Researcher: The target is a SET domain-containing protein-lysine N-methyltransferase from Mesorhizobium.

Target sequence: MAYRLFMAVGVRMRAKSTLRHSHQVEMRWAKGKGRGVYAREEIKKGSVIEVVPVIIIPVAEVHAWNSNFGLFDYVFNWEDGIMAIALGYGSLYNHSFLPNAKFSIGTELTITFSAIRRICAGAEITINYNGPPRSRAAMDFTVLE

Starting minibinder: MTEAEQLLAEIIEILGEAMRRHGEDPRSRRRIDKLEAWGNWAAERGRVEPLKWVRDMARQAAA

Predicted starting complex, target first:
């Protein structure tokens, strides 16, 4: 009885607000730049682009991949000892130190991608892999300078 | 400097070389960017063993 009630309530409440696919983005292979995620239409500042589920991966497994699989190139840091691959377009966004989007670790094993400024149709959507935009700009690759 | 800060500084130097040698290849750029992000994440938390692993990966990326 309790399980059926919890599942019904939890599923309805979570499915409604937890996962969000996006029709506003597409993957493109850009000449000289490789693969990236691009806006199909204007995306307003502050709007949610997508909310995607993640696959949790213990860091020991990532270390075992370190040879040649390339999956390391797509993982996010999640918690101590734990990494994640984001579904949807989540692991495909490219890095920028001046991004137009950000990612936020959500509840229920999700990542939310949101626009931090207006993104014009056709523009590449980028995130700062270090986390919040500009929070680490002075510390990124310039620590040695 | 702490050991973690010293390791991060070494990683950044290696990744700079990797970018110079392989930065025209989009896959290499992505790998270098990810390694930097992992290095920064681990250094911020003082995690020496993960930093040693990132250094090994950075050396592979620079080769």
């Amino acid at each position: 009885m309790a399980y059926r009630l919890f599942m019904a309530v939890g599923v309805r409440m979570r499915a409604k607000s937890t996962l969000r696919h996006s029709h506003q983005v597409e993957m493109r292979w850009a000449k000289g730049k490789g693969r990236g995620v691009y806006a199909r239409e204007e995306i307003k500042k502050g709007s949610v682009i997508e909310v995607v589920p993640v696959i949790i991966i213990p860091v020991a497994e990532v270390h075992a991949w370190n040879s040649n699989f390339g999956l390391f190139d797509y993982v996010f840091n999640w918690e101590d000892g734990i990494m994640a691959i984001a579904l949807g377009y989540g692991s495909l966004y490219n890095h920028s130190f001046l991004p137009n989007a950000k990612f936020s670790i959500g509840t229920e094993l999700t990542i939310t991608f949101s626009a931090i400024r207006r993104i014009c149709a056709g523009a590449e959507i980028t995130i700062n892999y270090n986390g919040p935009p500009r929070s680490r700009a002075a510390m990124d690759f310039t620590v040695l300078e | 400097m702490t050991e973690a800060e010293q390791l991060l500084a070494e990683i950044i130097e290696i990744l700079g070389e990797a970018m110079r040698r392989h930065g025209e290849d989009p896959r290499s750029r992505r790998r270098i960017d990810k390694l930097e992000a992992w290095g920064n994440w681990a250094a911020e938390r003082g995690r020496v063993e993960p930093l040693k692993w990132v250094r090994d990966m950075a050396r592979q990326a620079a080769a």

Modeller: Every structure and binding outcome here is predicted rather than measured.

Researcher: The binder's Trp41, in helix 2, rests against the target's Asn77 and Glu79. Summarise the predicted consequence of mutating tryptophan 41 to asparagine.

Modeller: Predicted binding is about the same, so the starting design remains the incumbent. Asn41 only grazes Asn77. Elsewhere, binder Arg45 gains a salt bridge to target Asp80, and binder Arg29 reaches target Gly32 and Leu144, which may offset the lost packing.

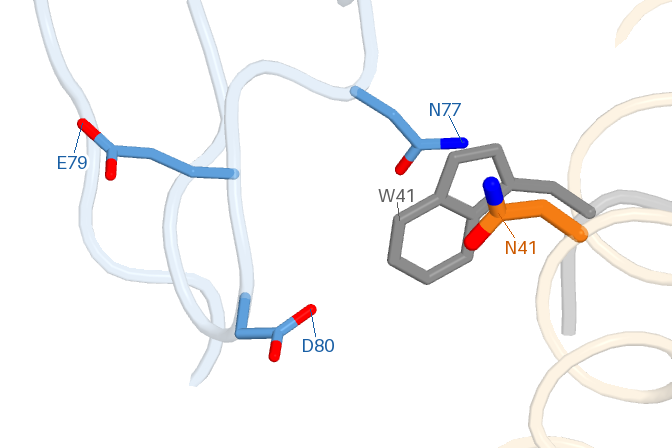
Tryptophan 41 to asparagine, with the old side chain gray, the new one orange, and target Asn77, Glu79 and Asp80 blue. In every panel, a dashed line is a polar contact in that particular model; the description keeps to bonds found in a majority of the models.

Researcher: Binder Trp38, also in helix 2, lies against target Val59, Val62, His63, Phe72 and Met83. Does tryptophan 38 to phenylalanine make a better predicted binder?

Modeller: No, a worse one, with no reliable placement in the model. The smaller ring probably cannot fill this largely hydrophobic patch.

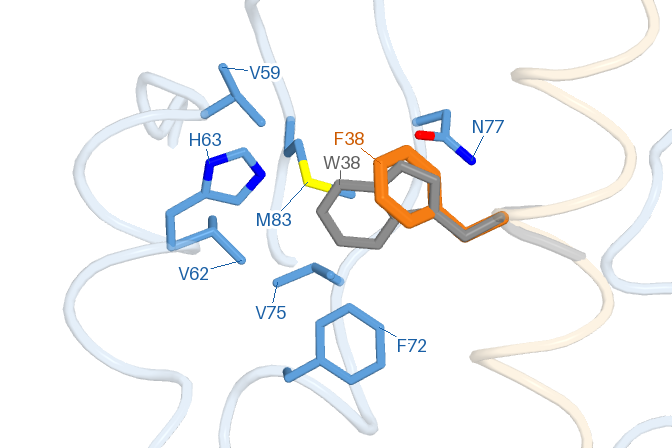
Tryptophan 38 to phenylalanine, overlaid on the incumbent's pose, with target Val59, Phe72 and Met83.

Researcher: Binder Arg30, in helix 2, hydrogen-bonds to the target's backbone at Asp73, Ser91 and Tyr93, and also to Asn94 and Tyr129, while leaning on Asp73 and Tyr74. Say whether arginine 30 to isoleucine raises predicted binding.

Modeller: It doesn't; it lowers it, and the computed pose is uncertain. Isoleucine's side chain cannot donate hydrogen bonds, so that network is presumably lost.

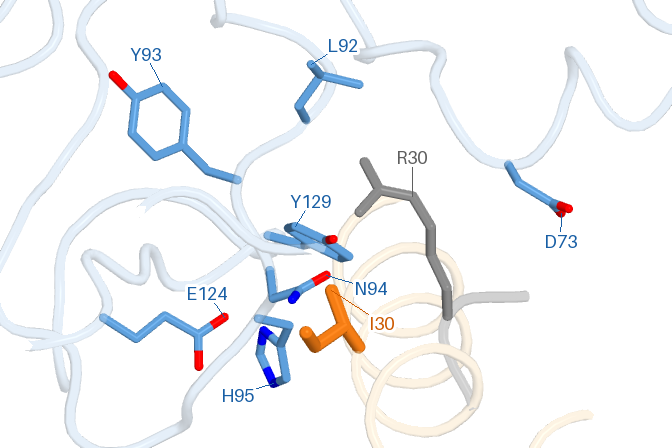
Arginine 30 to isoleucine, overlaid on the incumbent's pose, with target Asp73, Tyr93 and Tyr129.

Researcher: In helix 3, binder Trp53 contacts target Val62, His63 and Phe72. Would tryptophan 53 to valine strengthen the modelled grip?

Modeller: Yes, it strengthens predicted binding, and this mutant becomes the incumbent. Val53 keeps only His63, and binder Ala37 loses target Asn130, but binder Met57 now meets target Phe72. Removing the bulky ring may let helix 3 settle more comfortably.

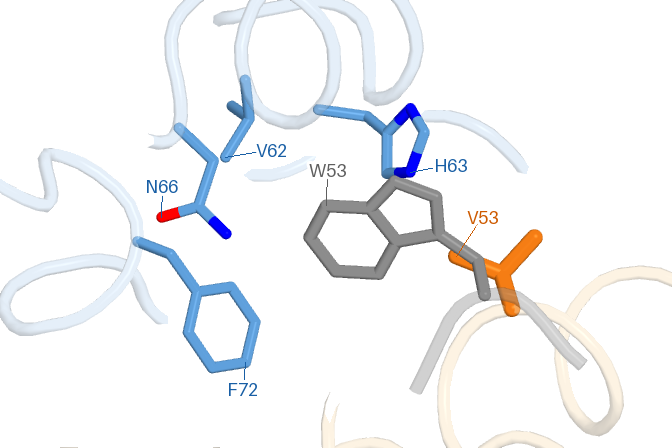
Tryptophan 53 to valine, with target Val62, His63 and Phe72.

Researcher: Binder Ala42, in helix 2, has no consistent target contact. Determine whether predicted binding rises after alanine 42 to tryptophan.

Modeller: No, it is predicted to fall. Trp42 merely brushes target Asp80. Binder Ala37 and Trp38 pick up target Asn130 and Val62 respectively, while binder Ile12 loses target Phe141. These shifts don't clearly explain the drop.

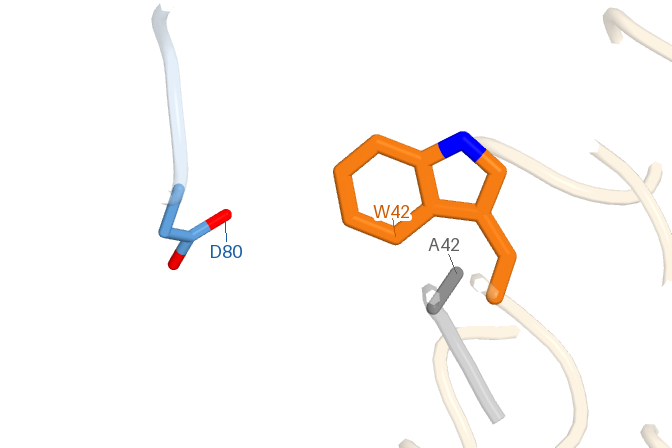
Alanine 42 to tryptophan, with target Asp80.

Researcher: Binder Leu15, in helix 1, touches target Phe141, and binder Arg30 holds its network, here including the backbone of target Leu92. Sort leucine 15 to glutamate plus arginine 30 to histidine: stronger, weaker or no change.

Modeller: A far weaker predicted binder, without a dependable pose. Histidine is probably too short for arginine's hydrogen bonds, and glutamate is a poor partner for a phenyl ring, but their effects can't be separated.

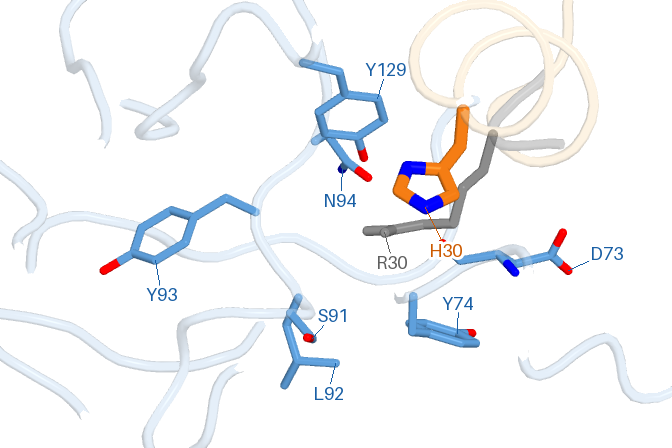
Arginine 30 to histidine, overlaid on the incumbent's pose, with target Asp73, Ser91 and Tyr93.

Researcher: Binder Met19, in helix 1, makes no lasting target contact, while Ala37 in helix 2 sits against target Tyr129. Summarise the consequence of methionine 19 to valine with alanine 37 to methionine.

Modeller: Greatly reduced predicted binding, and no trustworthy complex. Methionine may crowd the target where alanine fits, though the valine could also disturb the binder's fold.

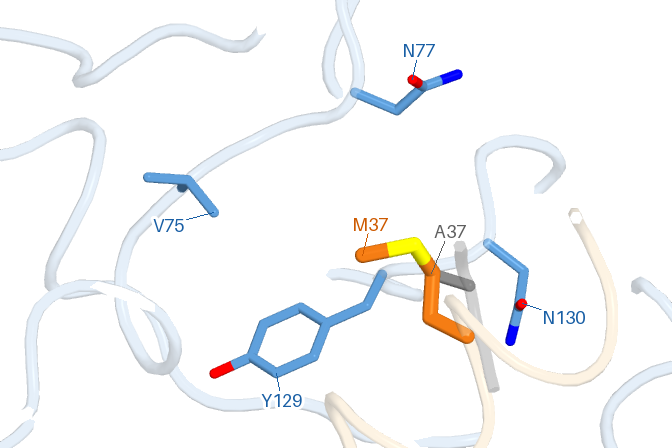
Alanine 37 to methionine, with target Asn77, Tyr129 and Asn130.

Researcher: Binder Gly16, in helix 1, skims target Phe141, and binder Pro50, in helix 3, has no regular target partner. Does glycine 16 to asparagine with proline 50 to aspartate make a better binder?

Modeller: Yes, it is predicted to, and both mutations join the incumbent. Asn16 just reaches target Asp140, Asp50 finds no stable contact, and binder Ile12 leaves target Phe141. The contacts don't explain the gain, and neither mutation can take sole credit.

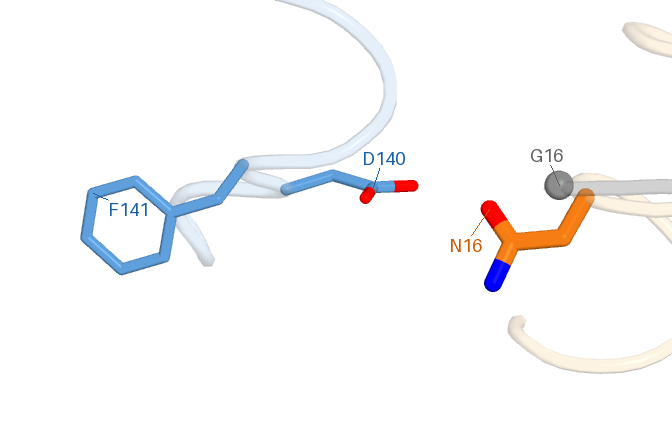
Glycine 16 to asparagine, with target Asp140 and Phe141.

Researcher: Binder Trp38 now touches target Val59, Phe72 and Met83, and binder Trp41 covers target Asn77 and Glu79. Say whether tryptophan 38 to phenylalanine with tryptophan 41 to phenylalanine raises binding.

Modeller: It doesn't; predicted binding drops sharply, and the placement is unresolved. The mutation at 38 already hurts alone, so it probably contributes.

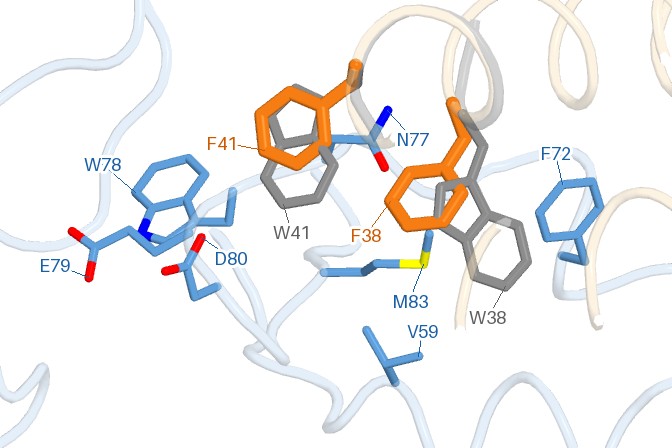
Tryptophans 38 and 41 to phenylalanine, overlaid on the incumbent's pose, with target Phe72, Asn77, Glu79 and Met83.

Researcher: Would tryptophan 38 to phenylalanine alone, at that same patch, strengthen this incumbent's grip?

Modeller: No, it greatly weakens the modelled grip, again leaving no convincing pose. Keeping binder Trp41 is no rescue, which suggests the patch needs the full indole ring at 38.

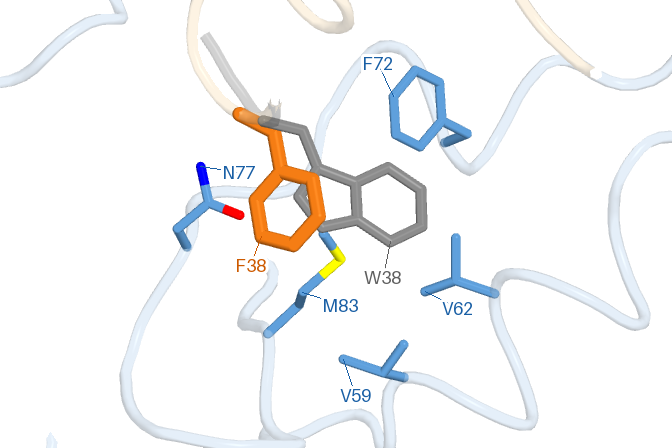
Tryptophan 38 to phenylalanine, overlaid on the incumbent's pose, with target Val59, Phe72 and Met83.

Researcher: The binder's loop residue Arg47 forms a salt bridge with target Asp80, while binder Trp38 fills its hydrophobic patch. Determine whether binding rises after tryptophan 38 to methionine and arginine 47 to threonine.

Modeller: No, computed binding falls steeply, and the binder cannot be placed reliably. Flexible methionine lacks the broad ring and threonine lacks the charge, so either loss could matter.

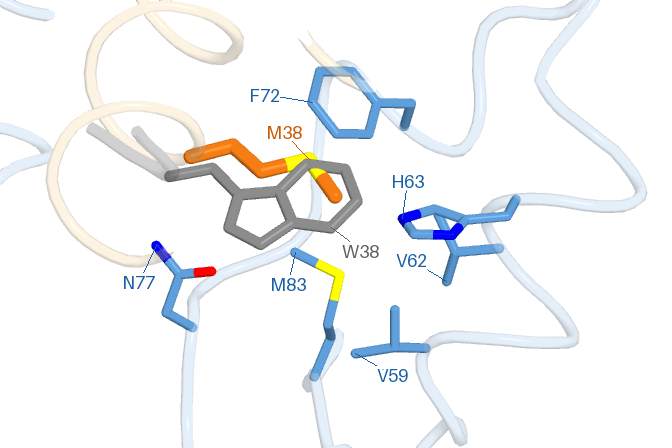
Tryptophan 38 to methionine, with target Val59, Phe72 and Met83.

Researcher: Binder Leu35, in helix 2, nestles against target Phe72. Sort leucine 35 to aspartate: stronger, weaker or no change.

Modeller: Far weaker in the prediction, with no settled pose. Burying a carboxylate against a nonpolar ring is probably costly.

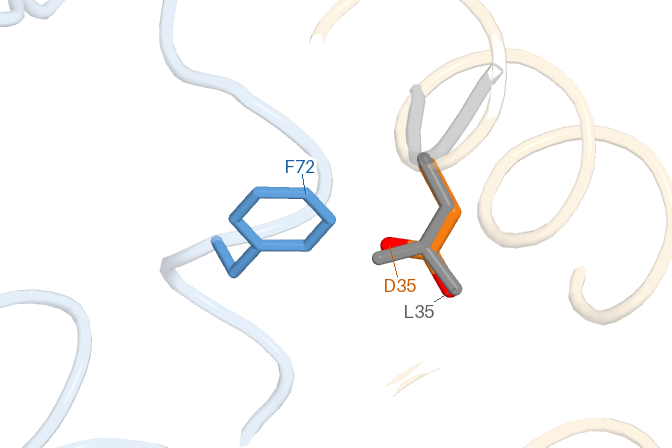
Leucine 35 to aspartate, overlaid on the incumbent's pose, with target Phe72.

Researcher: Binder Arg30 still bonds to target Asp73, Ser91, Tyr93, Asn94 and Tyr129. Summarise the consequence of arginine 30 to isoleucine in this incumbent.

Modeller: Severely reduced predicted binding, with the interface undefined. The mutations carried forward apparently cannot make up for those hydrogen bonds.

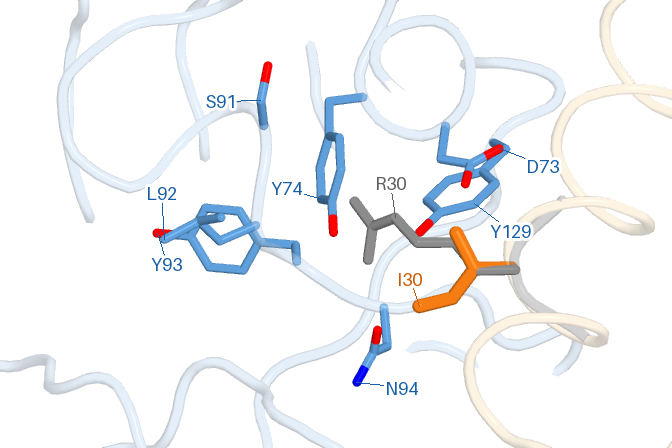
Arginine 30 to isoleucine, overlaid on the incumbent's pose, with target Asp73, Ser91 and Asn94.

Researcher: Back at the binder's contact with target Phe72, does leucine 35 to tyrosine make a better binder?

Modeller: No, a far worse one is predicted, with no credible docking. An aromatic partner sounds suitable for Phe72, but tyrosine may be too long and rigid for leucine's space.

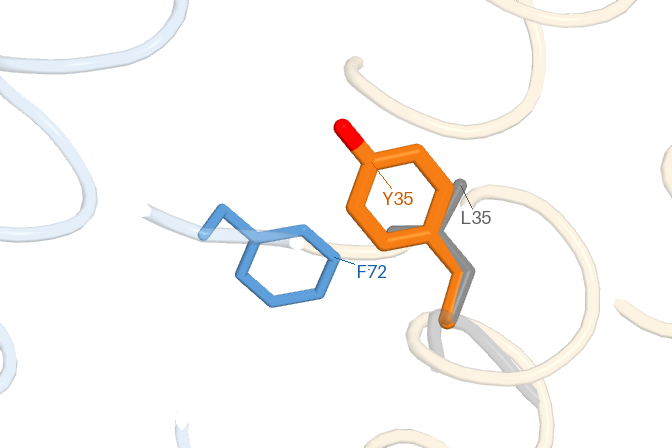
Leucine 35 to tyrosine, overlaid on the incumbent's pose, with target Phe72.

Researcher: Binder Lys34, in helix 2, lies among target Phe72, Asp73, Tyr74 and Tyr129 and hydrogen-bonds to Val75's backbone. Binder Arg47 pairs with target Asp80. Would lysine 34 to methionine plus arginine 47 to lysine strengthen the grip?

Modeller: No, the modelled grip is much weaker and the pose doubtful. Methionine lacks the amine that bonds to the backbone, a plausible cause since position 47 stays positive, but neither mutation is isolated.

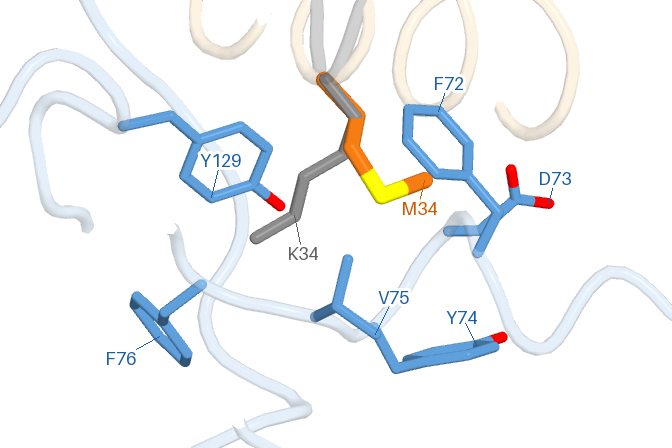
Lysine 34 to methionine, overlaid on the incumbent's pose, with target Tyr74, Val75 and Tyr129.

Researcher: Returning to the binder's hydrogen bonds around target Ser91 and Tyr93, determine whether binding rises after arginine 30 to valine.

Modeller: No, predicted binding falls heavily, and no clear arrangement emerges. Like isoleucine and histidine, valine presumably lacks the reach and the array of donors this site needs.

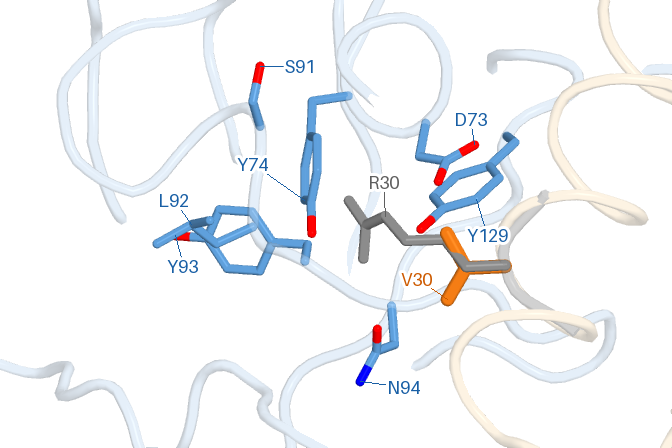
Arginine 30 to valine, overlaid on the incumbent's pose, with target Asp73, Ser91 and Tyr93.

Researcher: Binder Leu35 still rests on target Phe72. Sort leucine 35 to tryptophan: stronger, weaker or no change.

Modeller: A much weaker predicted binder, with no secure pose. Together with aspartate and tyrosine, this suggests the position needs both nonpolar character and modest size.

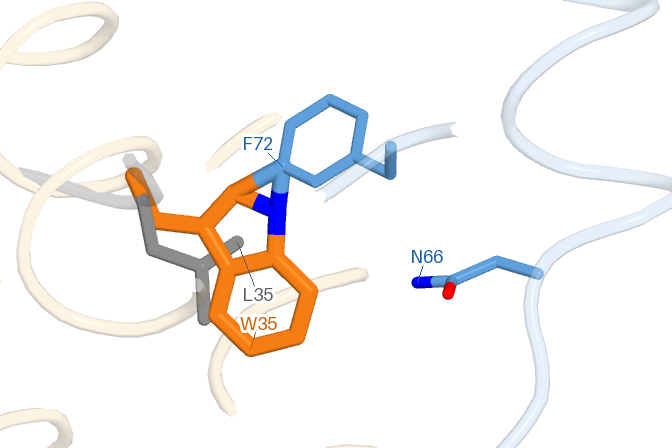
Leucine 35 to tryptophan, with target Asn66 and Phe72.

Researcher: Binder Trp41 still meets target Asn77 and Glu79. Summarise the consequence of tryptophan 41 to histidine.

Modeller: Enhanced predicted binding, making this the incumbent. His41 keeps Asn77, which gains a hydrogen bond with binder Ala37's backbone. Binder Asp50 now bonds to target His63, and binder Arg45 takes over packing against target Asp80 from Arg47, whose salt bridge remains. A compact ring may allow closer seating while preserving packing that asparagine largely loses.

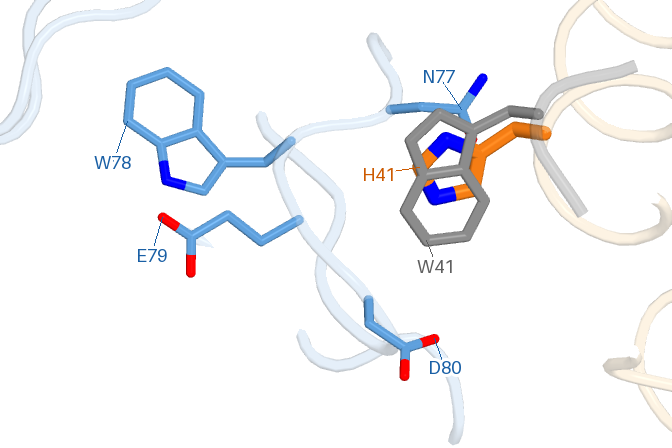
Tryptophan 41 to histidine, with target Asn77, Glu79 and Asp80.

Researcher: Binder Leu15 now has no persistent target contact, while binder Ala37 touches target Tyr129 and bonds to Asn77. Does leucine 15 to phenylalanine with alanine 37 to leucine make a better binder?

Modeller: No, a far worse one in the prediction, with its position uncertain. Crowding at 37 would fit both this and the methionine mutant, although each carries a second mutation.

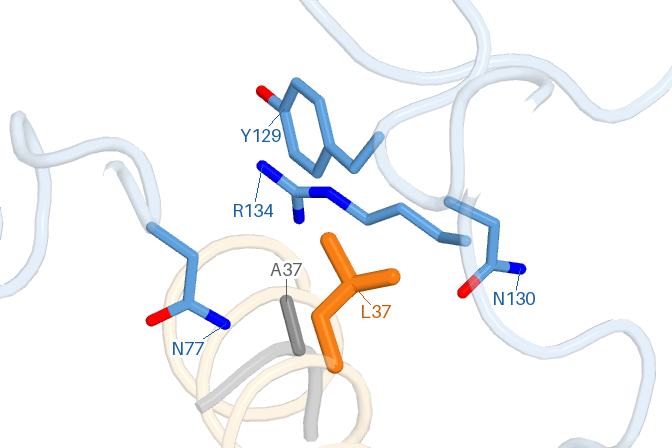
Alanine 37 to leucine, with target Asn77, Tyr129 and Asn130.

Researcher: Which design is best overall?

Modeller: The one combining glycine 16 to asparagine, tryptophan 41 to histidine, proline 50 to aspartate and tryptophan 53 to valine. It is predicted to bind far better than the start, with a confidently modelled interface.

Its sequence: MTEAEQLLAEIIEILNEAMRRHGEDPRSRRRIDKLEAWGNHAAERGRVEDLKVVRDMARQAAA

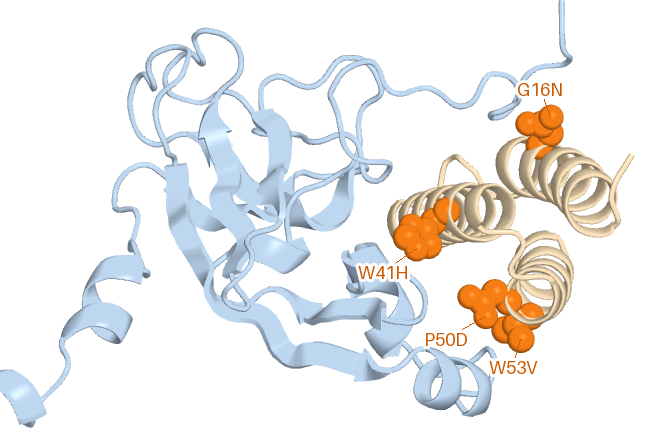
The whole final complex, with the target pale blue, the binder pale orange and the mutated side chains as orange spheres.

Researcher: What does this target want from a binder?

Modeller: The predictions favor an interface carried by the binder's helix 2. It uses arginine at 30 to bond to the target's backbone, leucine at 35 against target Phe72, and tryptophan at 38 across the patch around target Val59 and Met83. Lysine at 34, a small residue at 37 and arginine at 47 also look worth keeping, though that evidence comes from paired mutations.

Around this core, they favor less bulk: histidine at 41 beside target Asn77, and valine at 53 beside target His63. Binder Asn16 and Asp50 are supported only as a pair. They argue against shortening the binder's Arg30, shrinking Trp38, putting a negative charge or a large aromatic ring at 35, and adding bulk at 42 or, probably, 37.